User: The target is a putative pre-16S rRNA nuclease from Bacteroidota.

Target sequence: MAKIIGIDYGTRRCGIAETDDLQIIASALTTVPTNEIFKFLDDYCAKNSVEAAVIGLPVRMSGELNEVEEDILKFIKKFSNKHPKIRIERINEAFTSKLAMQTMIQSGANKKKRREKGNLDKISATLILQQYLENQRNILRNERR

Starting minibinder: SDEEFEALVEFLEFIQKRAARVERGKKAGISPEYLKKQADFLSDMMELWMSLMGDYLEREAAQ

The predicted pose of the binder on its target:
């Protein structure tokens, strides 16, 4: 089987997750600066067979949400042009848990903040990809009749 | 706050669901090296959850 990747696209950083070759486990892969996302993905797709890229919808916030989603749509257009055989999927999910956890991290002790924030970025991409895998399993079970 | 607690509960449920998927991967024959990476990441998630829960409980006790 080919891999599926998950992307938590941010204005400054993108979290990236991947599946195993059996598409059972979503795993954190890395966090990259957003301005390096294409360099990373081009190299990754040259070394791995990728079936789909799953991209989360941004958390809804006044004004700020529209800017991030505009950047995501530009990313998708360029990515699809470079990798036309890779399917693009969007996950509509509540990012409330991520935002609340980011707030709790920002309120905590200074020396722990950066490690915990780095972990949350990796976890966020994994959440996106794991939710996609759960949804696909439910769809396949419903469609087997 | 109630929102913070609900986020911690939802995160714990995600951790539990991930543990189930790691077990499915083990039964499906995913390599031990890959499974170790997943177990290490699961431990990182639990550590983050405990840190956030600890901070949450301290704030609630201070009120």
């Amino acid at each position: 089987m080919a891999k599926i990747i998950g992307i938590d696209y941010g204005t400054r950083r993108c979290g990236i997750a991947e599946t195993d070759d059996l598409q059972i486990i979503a795993s954190a892969l890395t966090t990259v600066p957003t301005n390096e996302i294409f360099k990373f993905l081009d190299d990754y797709c040259a070394k791995n067979s990728v079936e789909a890229a799953v991209i989360g919808l941004p958390v809804r916030m006044s004004g700020e949400l529209n800017e991030v989603e505009e950047d995501i749509l530009k990313f998708i257009k360029k990515f699809s042009n470079k990798h036309p055989k890779i399917r693009i999927e969007r996950i509509n999910e509540a990012f409330t848990s991520k935002l609340a956890m980011q707030t709790m991290i920002q309120s905590g002790a200074n020396k722990k903040k950066r490690r915990e924030k780095g972990n949350l970025d990796k976890i966020s991409a994994t959440l996106i990809l794991q939710q996609y895998l759960e949804n696909q399993r439910n769809i396949l079970r419903n469609e087997r009749r | 706050s109630d929102e913070e607690f609900e986020a911690l509960v939802e995160f714990l449920e995600f951790i539990q669901k991930r543990a189930a998927r790691v077990e499915r991967g083990k039964k499906a024959g995913i390599s031990p090296e890959y499974l170790k990476k997943q177990a290490d990441f699961l431990s990182d998630m639990m550590e983050l959850w405990m840190s956030l829960m600890g901070d949450y409980l301290e704030r609630e006790a201070a009120q």

Advisor: All structures and binding outcomes here are computed, not measured.

User: The first step is Y34F. Binder Y34 hydrogen-bonds to target S27 and the D20 backbone. Beneficial, detrimental or neutral?

Advisor: Detrimental, as predicted. F34 packs against target D20, I25 and S27, but lacks the hydroxyl for those bonds, which probably matters in this setting.

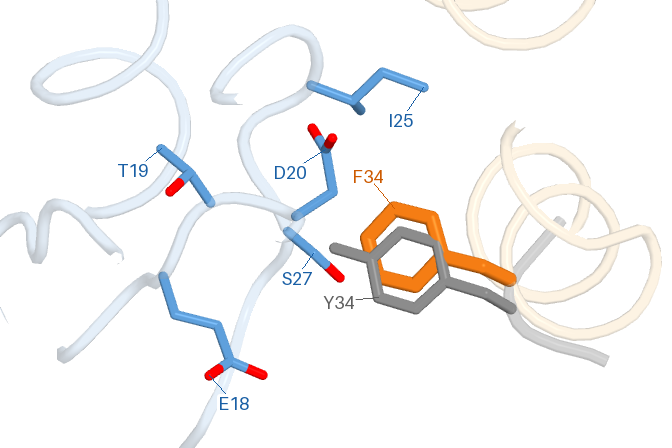
Y34F near target D20, I25 and S27, with the old side chain gray, the new one orange and target residues blue. These views use one predicted model apiece and draw its polar contacts as dashes; a bond that most other predictions lack is treated as absent in the text.

User: Is the binder improved by A7G, F14I and R18L? A7 touches target S97 and M101, F14 touches T126, L127 and Q130, and R18 hydrogen-bonds to the A26 backbone.

Advisor: It appears not; predicted binding worsens. G7 makes little contact, I14 meets target F95 and L127, and L18 meets T126 but loses the backbone bond. No single edit can be blamed.

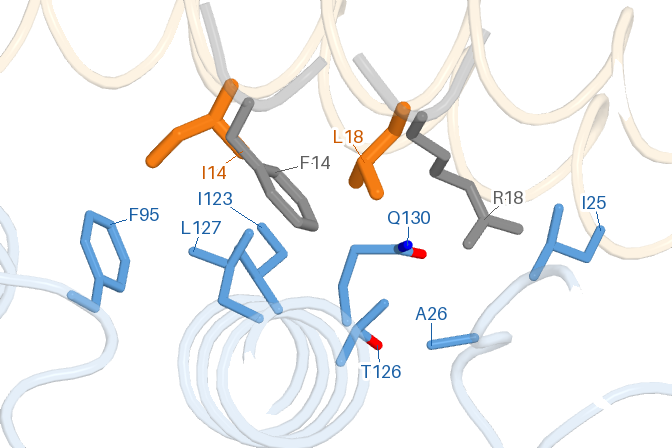
F14I and R18L near target A26, F95, T126 and L127.

User: Does A7G alone, trimming the side chain against target S97 and M101, leave affinity intact?

Advisor: No, predicted affinity actually increases, so G7 is kept. It only grazes target T96, S97 and A100, while binder D55 gains a salt bridge with target K112. Removing the methyl may let the binder settle differently.

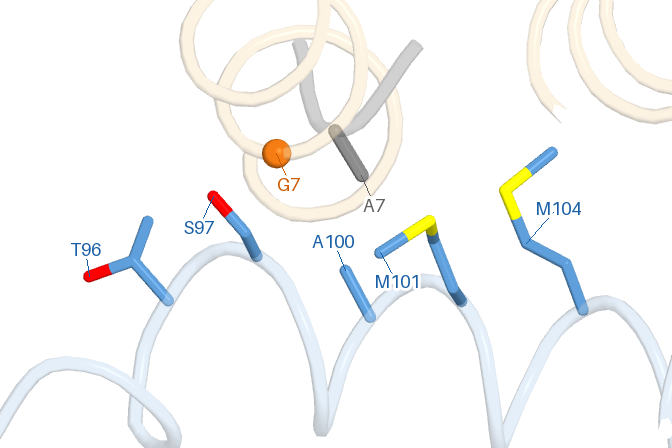
A7G near target T96, S97 and A100.

User: How would you label R21H with Y34S? R21 salt-bridges to target E134 and bonds to the I24 and L133 backbones; Y34 contacts D20, I25 and S27.

Advisor: Detrimental in the prediction. H21 hydrogen-bonds to target E134 but loses the backbone bonds, and S34 scarcely reaches D20. Either shortening could be responsible.

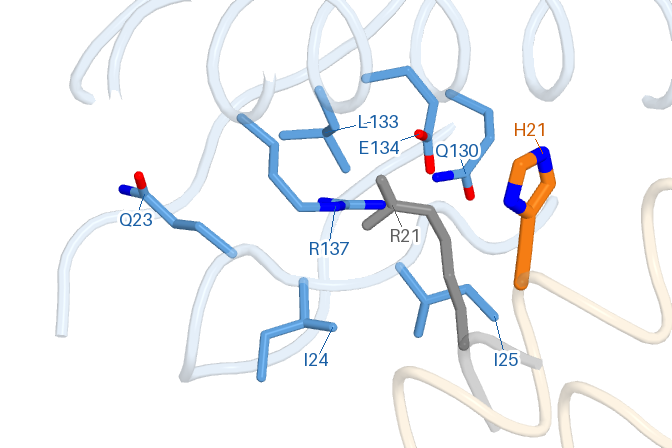
R21H near target I25, Q130 and E134.

User: Do E10M, F11I and L52K improve it? E10 touches target T96, F11 touches M101, I123 and L127, and L52 touches M101, M104 and E116.

Advisor: Apparently not; modelled binding weakens. M10 rests on target T96 and S97, I11 keeps only M101, and K52 finds no stable partner. Reduced hydrophobic packing is a plausible cause.

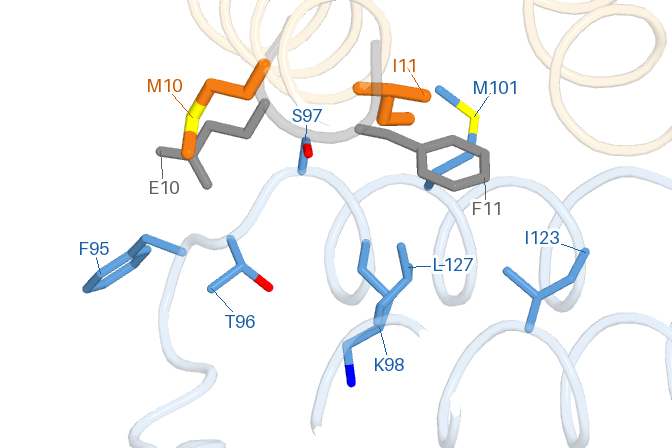
F11I and E10M near target T96, S97 and M101.

User: Does affinity survive A28I and D55I? Binder A28 grazes target L22 and I24, and D55 salt-bridges to K112.

Advisor: No, predicted affinity drops. I28 has no lasting contact, I55 lies against target M104 and G108, and the binder shifts. The lost charge pair may contribute.

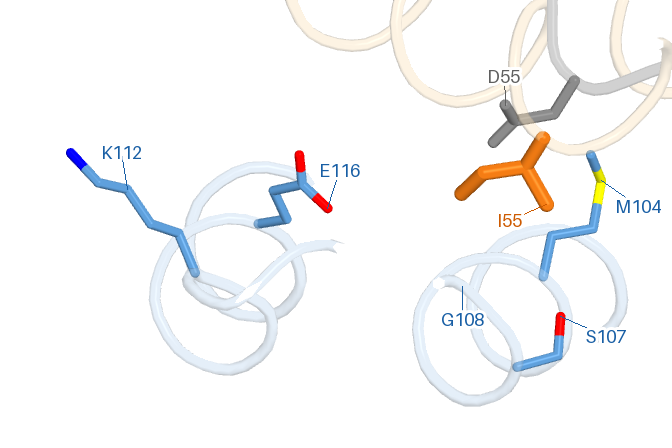
D55I near target M104, G108 and K112.

User: Which label fits R24T with R59E? Binder R24 sits near the like-charged target R137, and R59 brushes M104 and S107.

Advisor: Strongly detrimental, by prediction. T24 packs against target I24, E59 holds no contact, and binder R21 loses its bond to the target L133 backbone. These changes do not readily explain so large a drop.

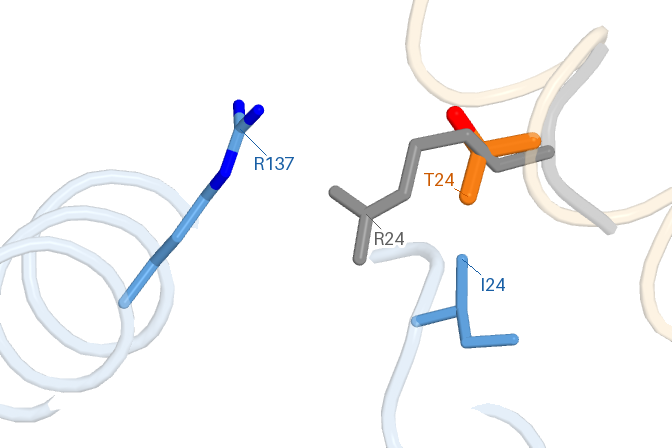
R24T near target I24 and R137.

User: Is R18Q an improvement? R18 hydrogen-bonds to the target A26 backbone.

Advisor: It appears not; computed binding worsens. Q18 keeps that bond and adds one to target Q130. However, binder F14, K17 and R21 lose contacts with target Q130, E134 and L133 respectively, which may outweigh the gain.

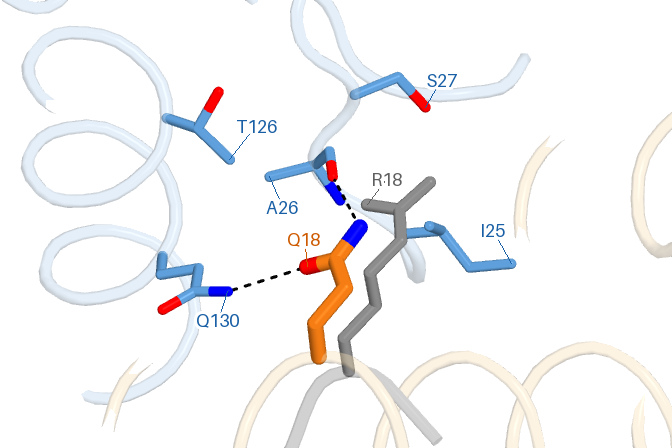
R18Q near target A26 and Q130.

User: Does E4R leave affinity intact? E4 rests on target M104.

Advisor: Yes, predicted affinity is about the same, and the edit is not kept. R4 also rests on target M104, suggesting that charge matters little here.

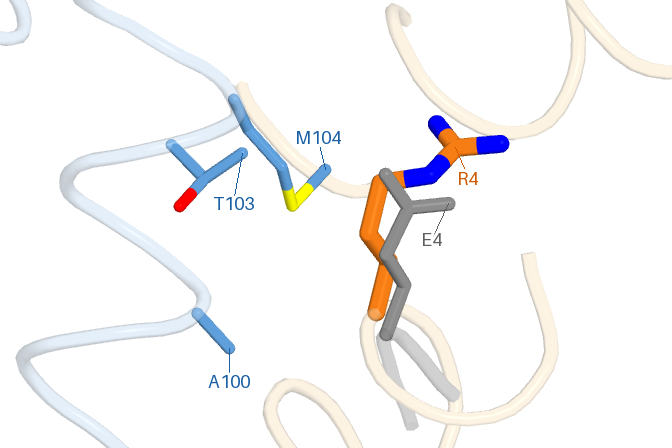
E4R near target M104.

User: What label does Y34F with F41N get? Y34 touches target D20 and I25 and bonds to S27; F41 packs against A28, K122, I123 and T126.

Advisor: Beneficial in the prediction, and both join G7 in the best design so far. F34 covers target T19, D20, I25 and S27, N41 hydrogen-bonds to the A28 backbone, and binder K37 pairs with target E18. Since Y34F alone hurt earlier, N41 or the combination probably helps.

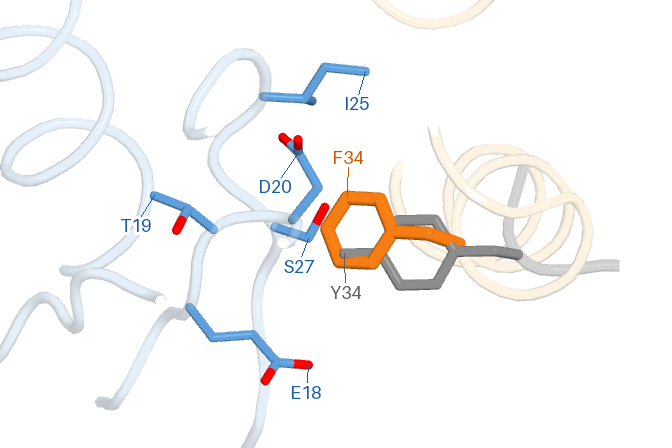
Y34F near target T19, D20, I25 and S27.

User: Do E3H, L8F and S51K improve the binder? E3 grazes target A100, L8 touches M104, and S51 hydrogen-bonds to K112 and E116.

Advisor: Seemingly not; predicted binding weakens. H3 remains peripheral, F8 stays on target M104, and K51 salt-bridges to E116 but loses K112. A hydroxyl may suit these opposite charges better, though that edit is not isolated.

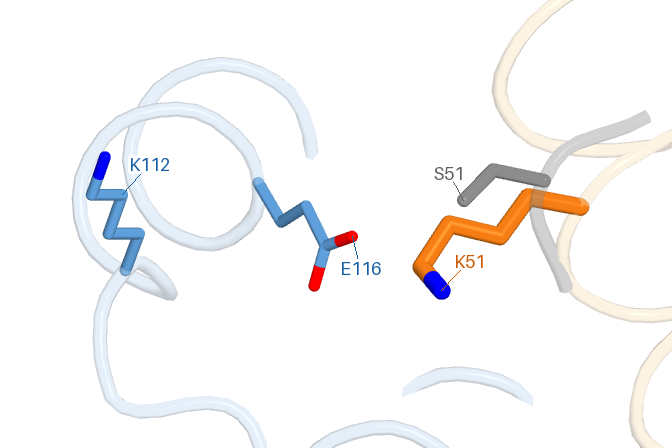
S51K near target K112 and E116.

User: Is affinity preserved with F11R and R24L? F11 packs against target M101 and I123; R24 salt-bridges to E134 and touches R137.

Advisor: No, predicted affinity falls sharply, and no reliable bound arrangement emerges. A charge in that hydrophobic patch could be costly, as could losing binder R24.

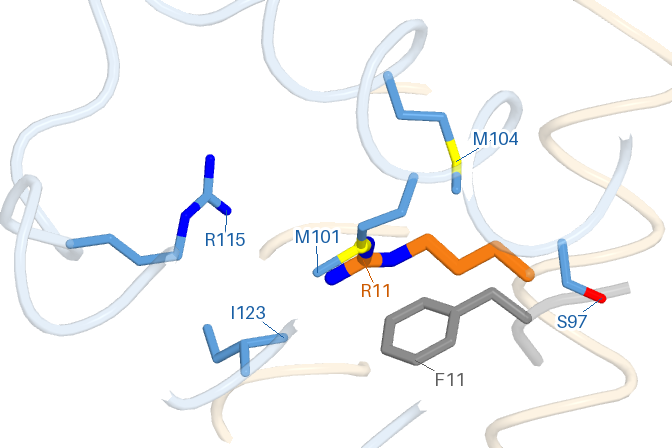
F11R near target M101 and I123.

User: How would you label R18Q now, with F34 and N41 present? R18 still bonds to the target A26 backbone.

Advisor: Beneficial, according to the prediction, so Q18 is kept. It retains that bond and packs against target Q130, while binder F14 gains target T126. The F14 and K17 contacts this edit previously cost were already gone, perhaps explaining the reversal.

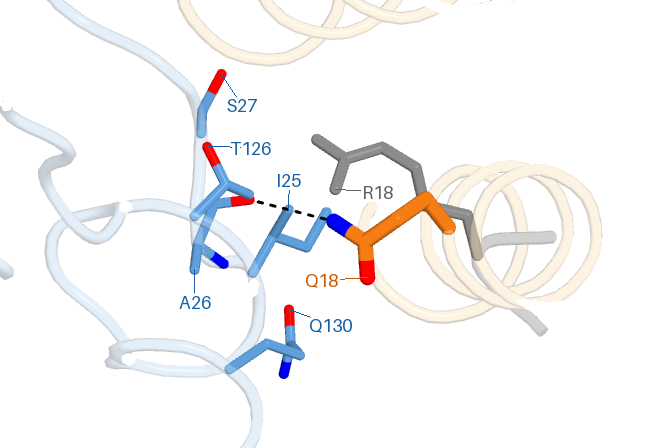
R18Q near target A26, T126 and Q130.

User: Does R21Q improve things? R21 touches target I25 and Q130 and salt-bridges to E134.

Advisor: It appears not; modelled binding worsens. Q21 only skims the target, although binder K17 takes over the bridge to target E134. Arginine's reach and charge both seem useful.

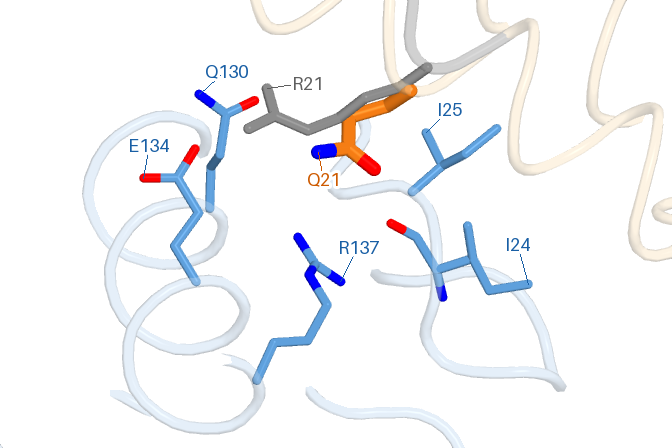
R21Q near target I25, Q130 and E134.

User: Does N41M leave affinity intact? N41 hydrogen-bonds to target S27 and the A28 backbone.

Advisor: No, computed affinity drops steeply. M41 packs against target S27, A28 and T126 but makes neither bond. This strand likely prefers a polar partner.

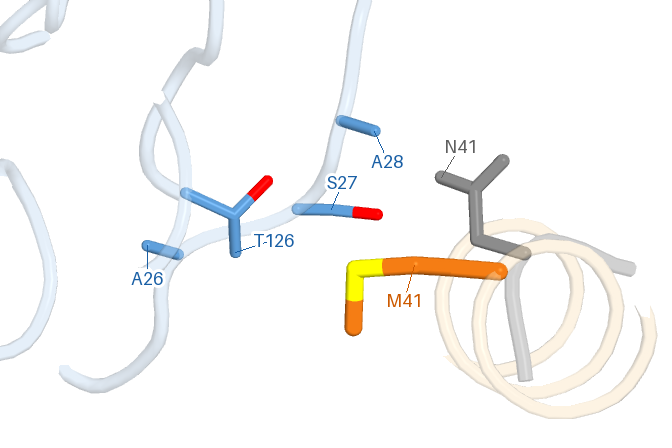
N41M near target S27, A28 and T126.

User: Which label suits G7A, F14K and L52F? G7 grazes target S97, F14 touches T126, L127 and Q130, and L52 touches M101, M104 and I105.

Advisor: Neutral, as predicted, and none is kept. A7 makes only light contacts, K14 bonds to the target A94 backbone, and F52 adds target R114. Gains and losses may cancel.

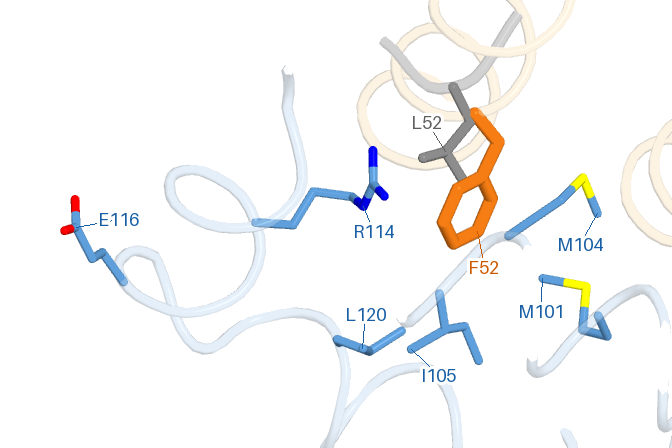
L52F near target M101, M104, I105 and R114.

User: Is the binder improved by F34Y, Q38N and N41L? F34 covers target T19, D20, I25 and S27, Q38 touches I25 and bonds to S27, and N41 bonds to S27 and A28.

Advisor: Apparently not; predicted binding declines. Y34 bonds to the target D20 backbone, N38 preserves its predecessor's contacts, and L41 trades hydrogen bonds for packing. That echoes N41M, making L41 the likeliest cause.

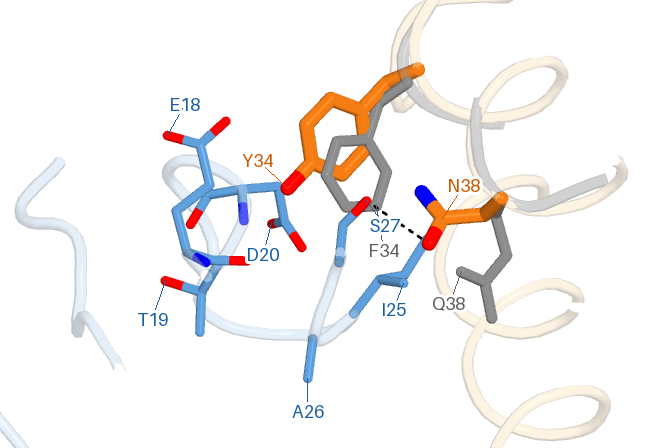
F34Y and Q38N near target D20, I25 and S27.

User: Do E4R, A20R and I30V leave affinity intact? E4 touches target M104, A20 has no consistent contact, and I30 touches D20, I24 and I25.

Advisor: No, predicted affinity actually increases, and all three are kept. R4 stays on target M104, R20 finds no partner, V30 keeps only target D20, and binder F34 gains target E18. The contacts do not clearly explain the gain.

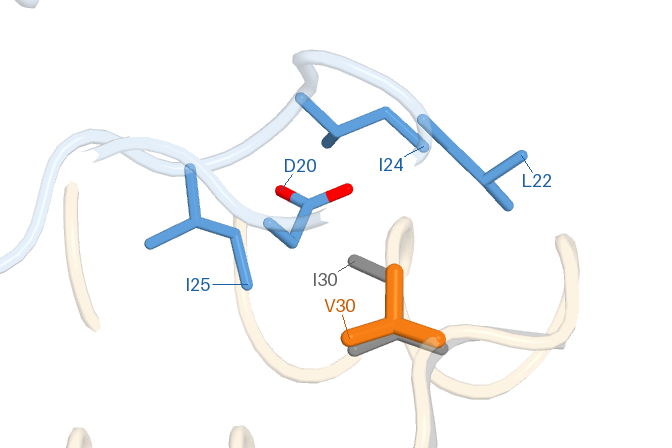
I30V near target D20, I24 and I25.

User: Which design is best overall?

Advisor: The one carrying E4R, A7G, R18Q, A20R, I30V, Y34F and F41N, which is predicted to bind far better than the start.

Final sequence: SDERFEGLVEFLEFIQKQARRVERGKKAGVSPEFLKKQADNLSDMMELWMSLMGDYLEREAAQ

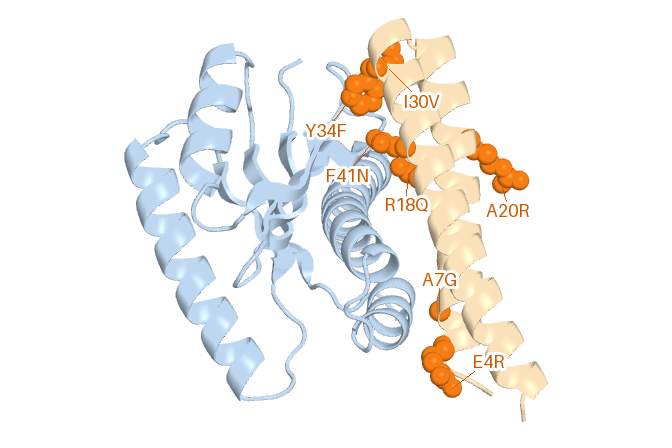
The final complex, with the target pale blue, the binder pale orange and changed side chains as orange spheres.

User: What does this target want from a binder?

Advisor: The predictions favor hydrophobic side chains against the target's helices: binder L8, F11, M45 and L52 cover target M101, M104, I105 and I123, while binder F14 meets target T126 and L127. Glycine is favored at binder position 7.

Along target A26 to A28, they favor hydrogen-bonding amides at binder positions 18, 38 and 41, with F34 packing nearby. Q18 and F34 help only in designs containing N41. Binder R21 supplies a long, positive partner for target E134, and binder K37 pairs with target E18. Binder S51 and D55 offer polar partners to target K112.

The predictions disfavor hydrophobic replacements for binder N41 and shorter ones for R21. Charges at binder positions 11 or 52 and removal of R24 also look risky, although those edits appeared only in combinations.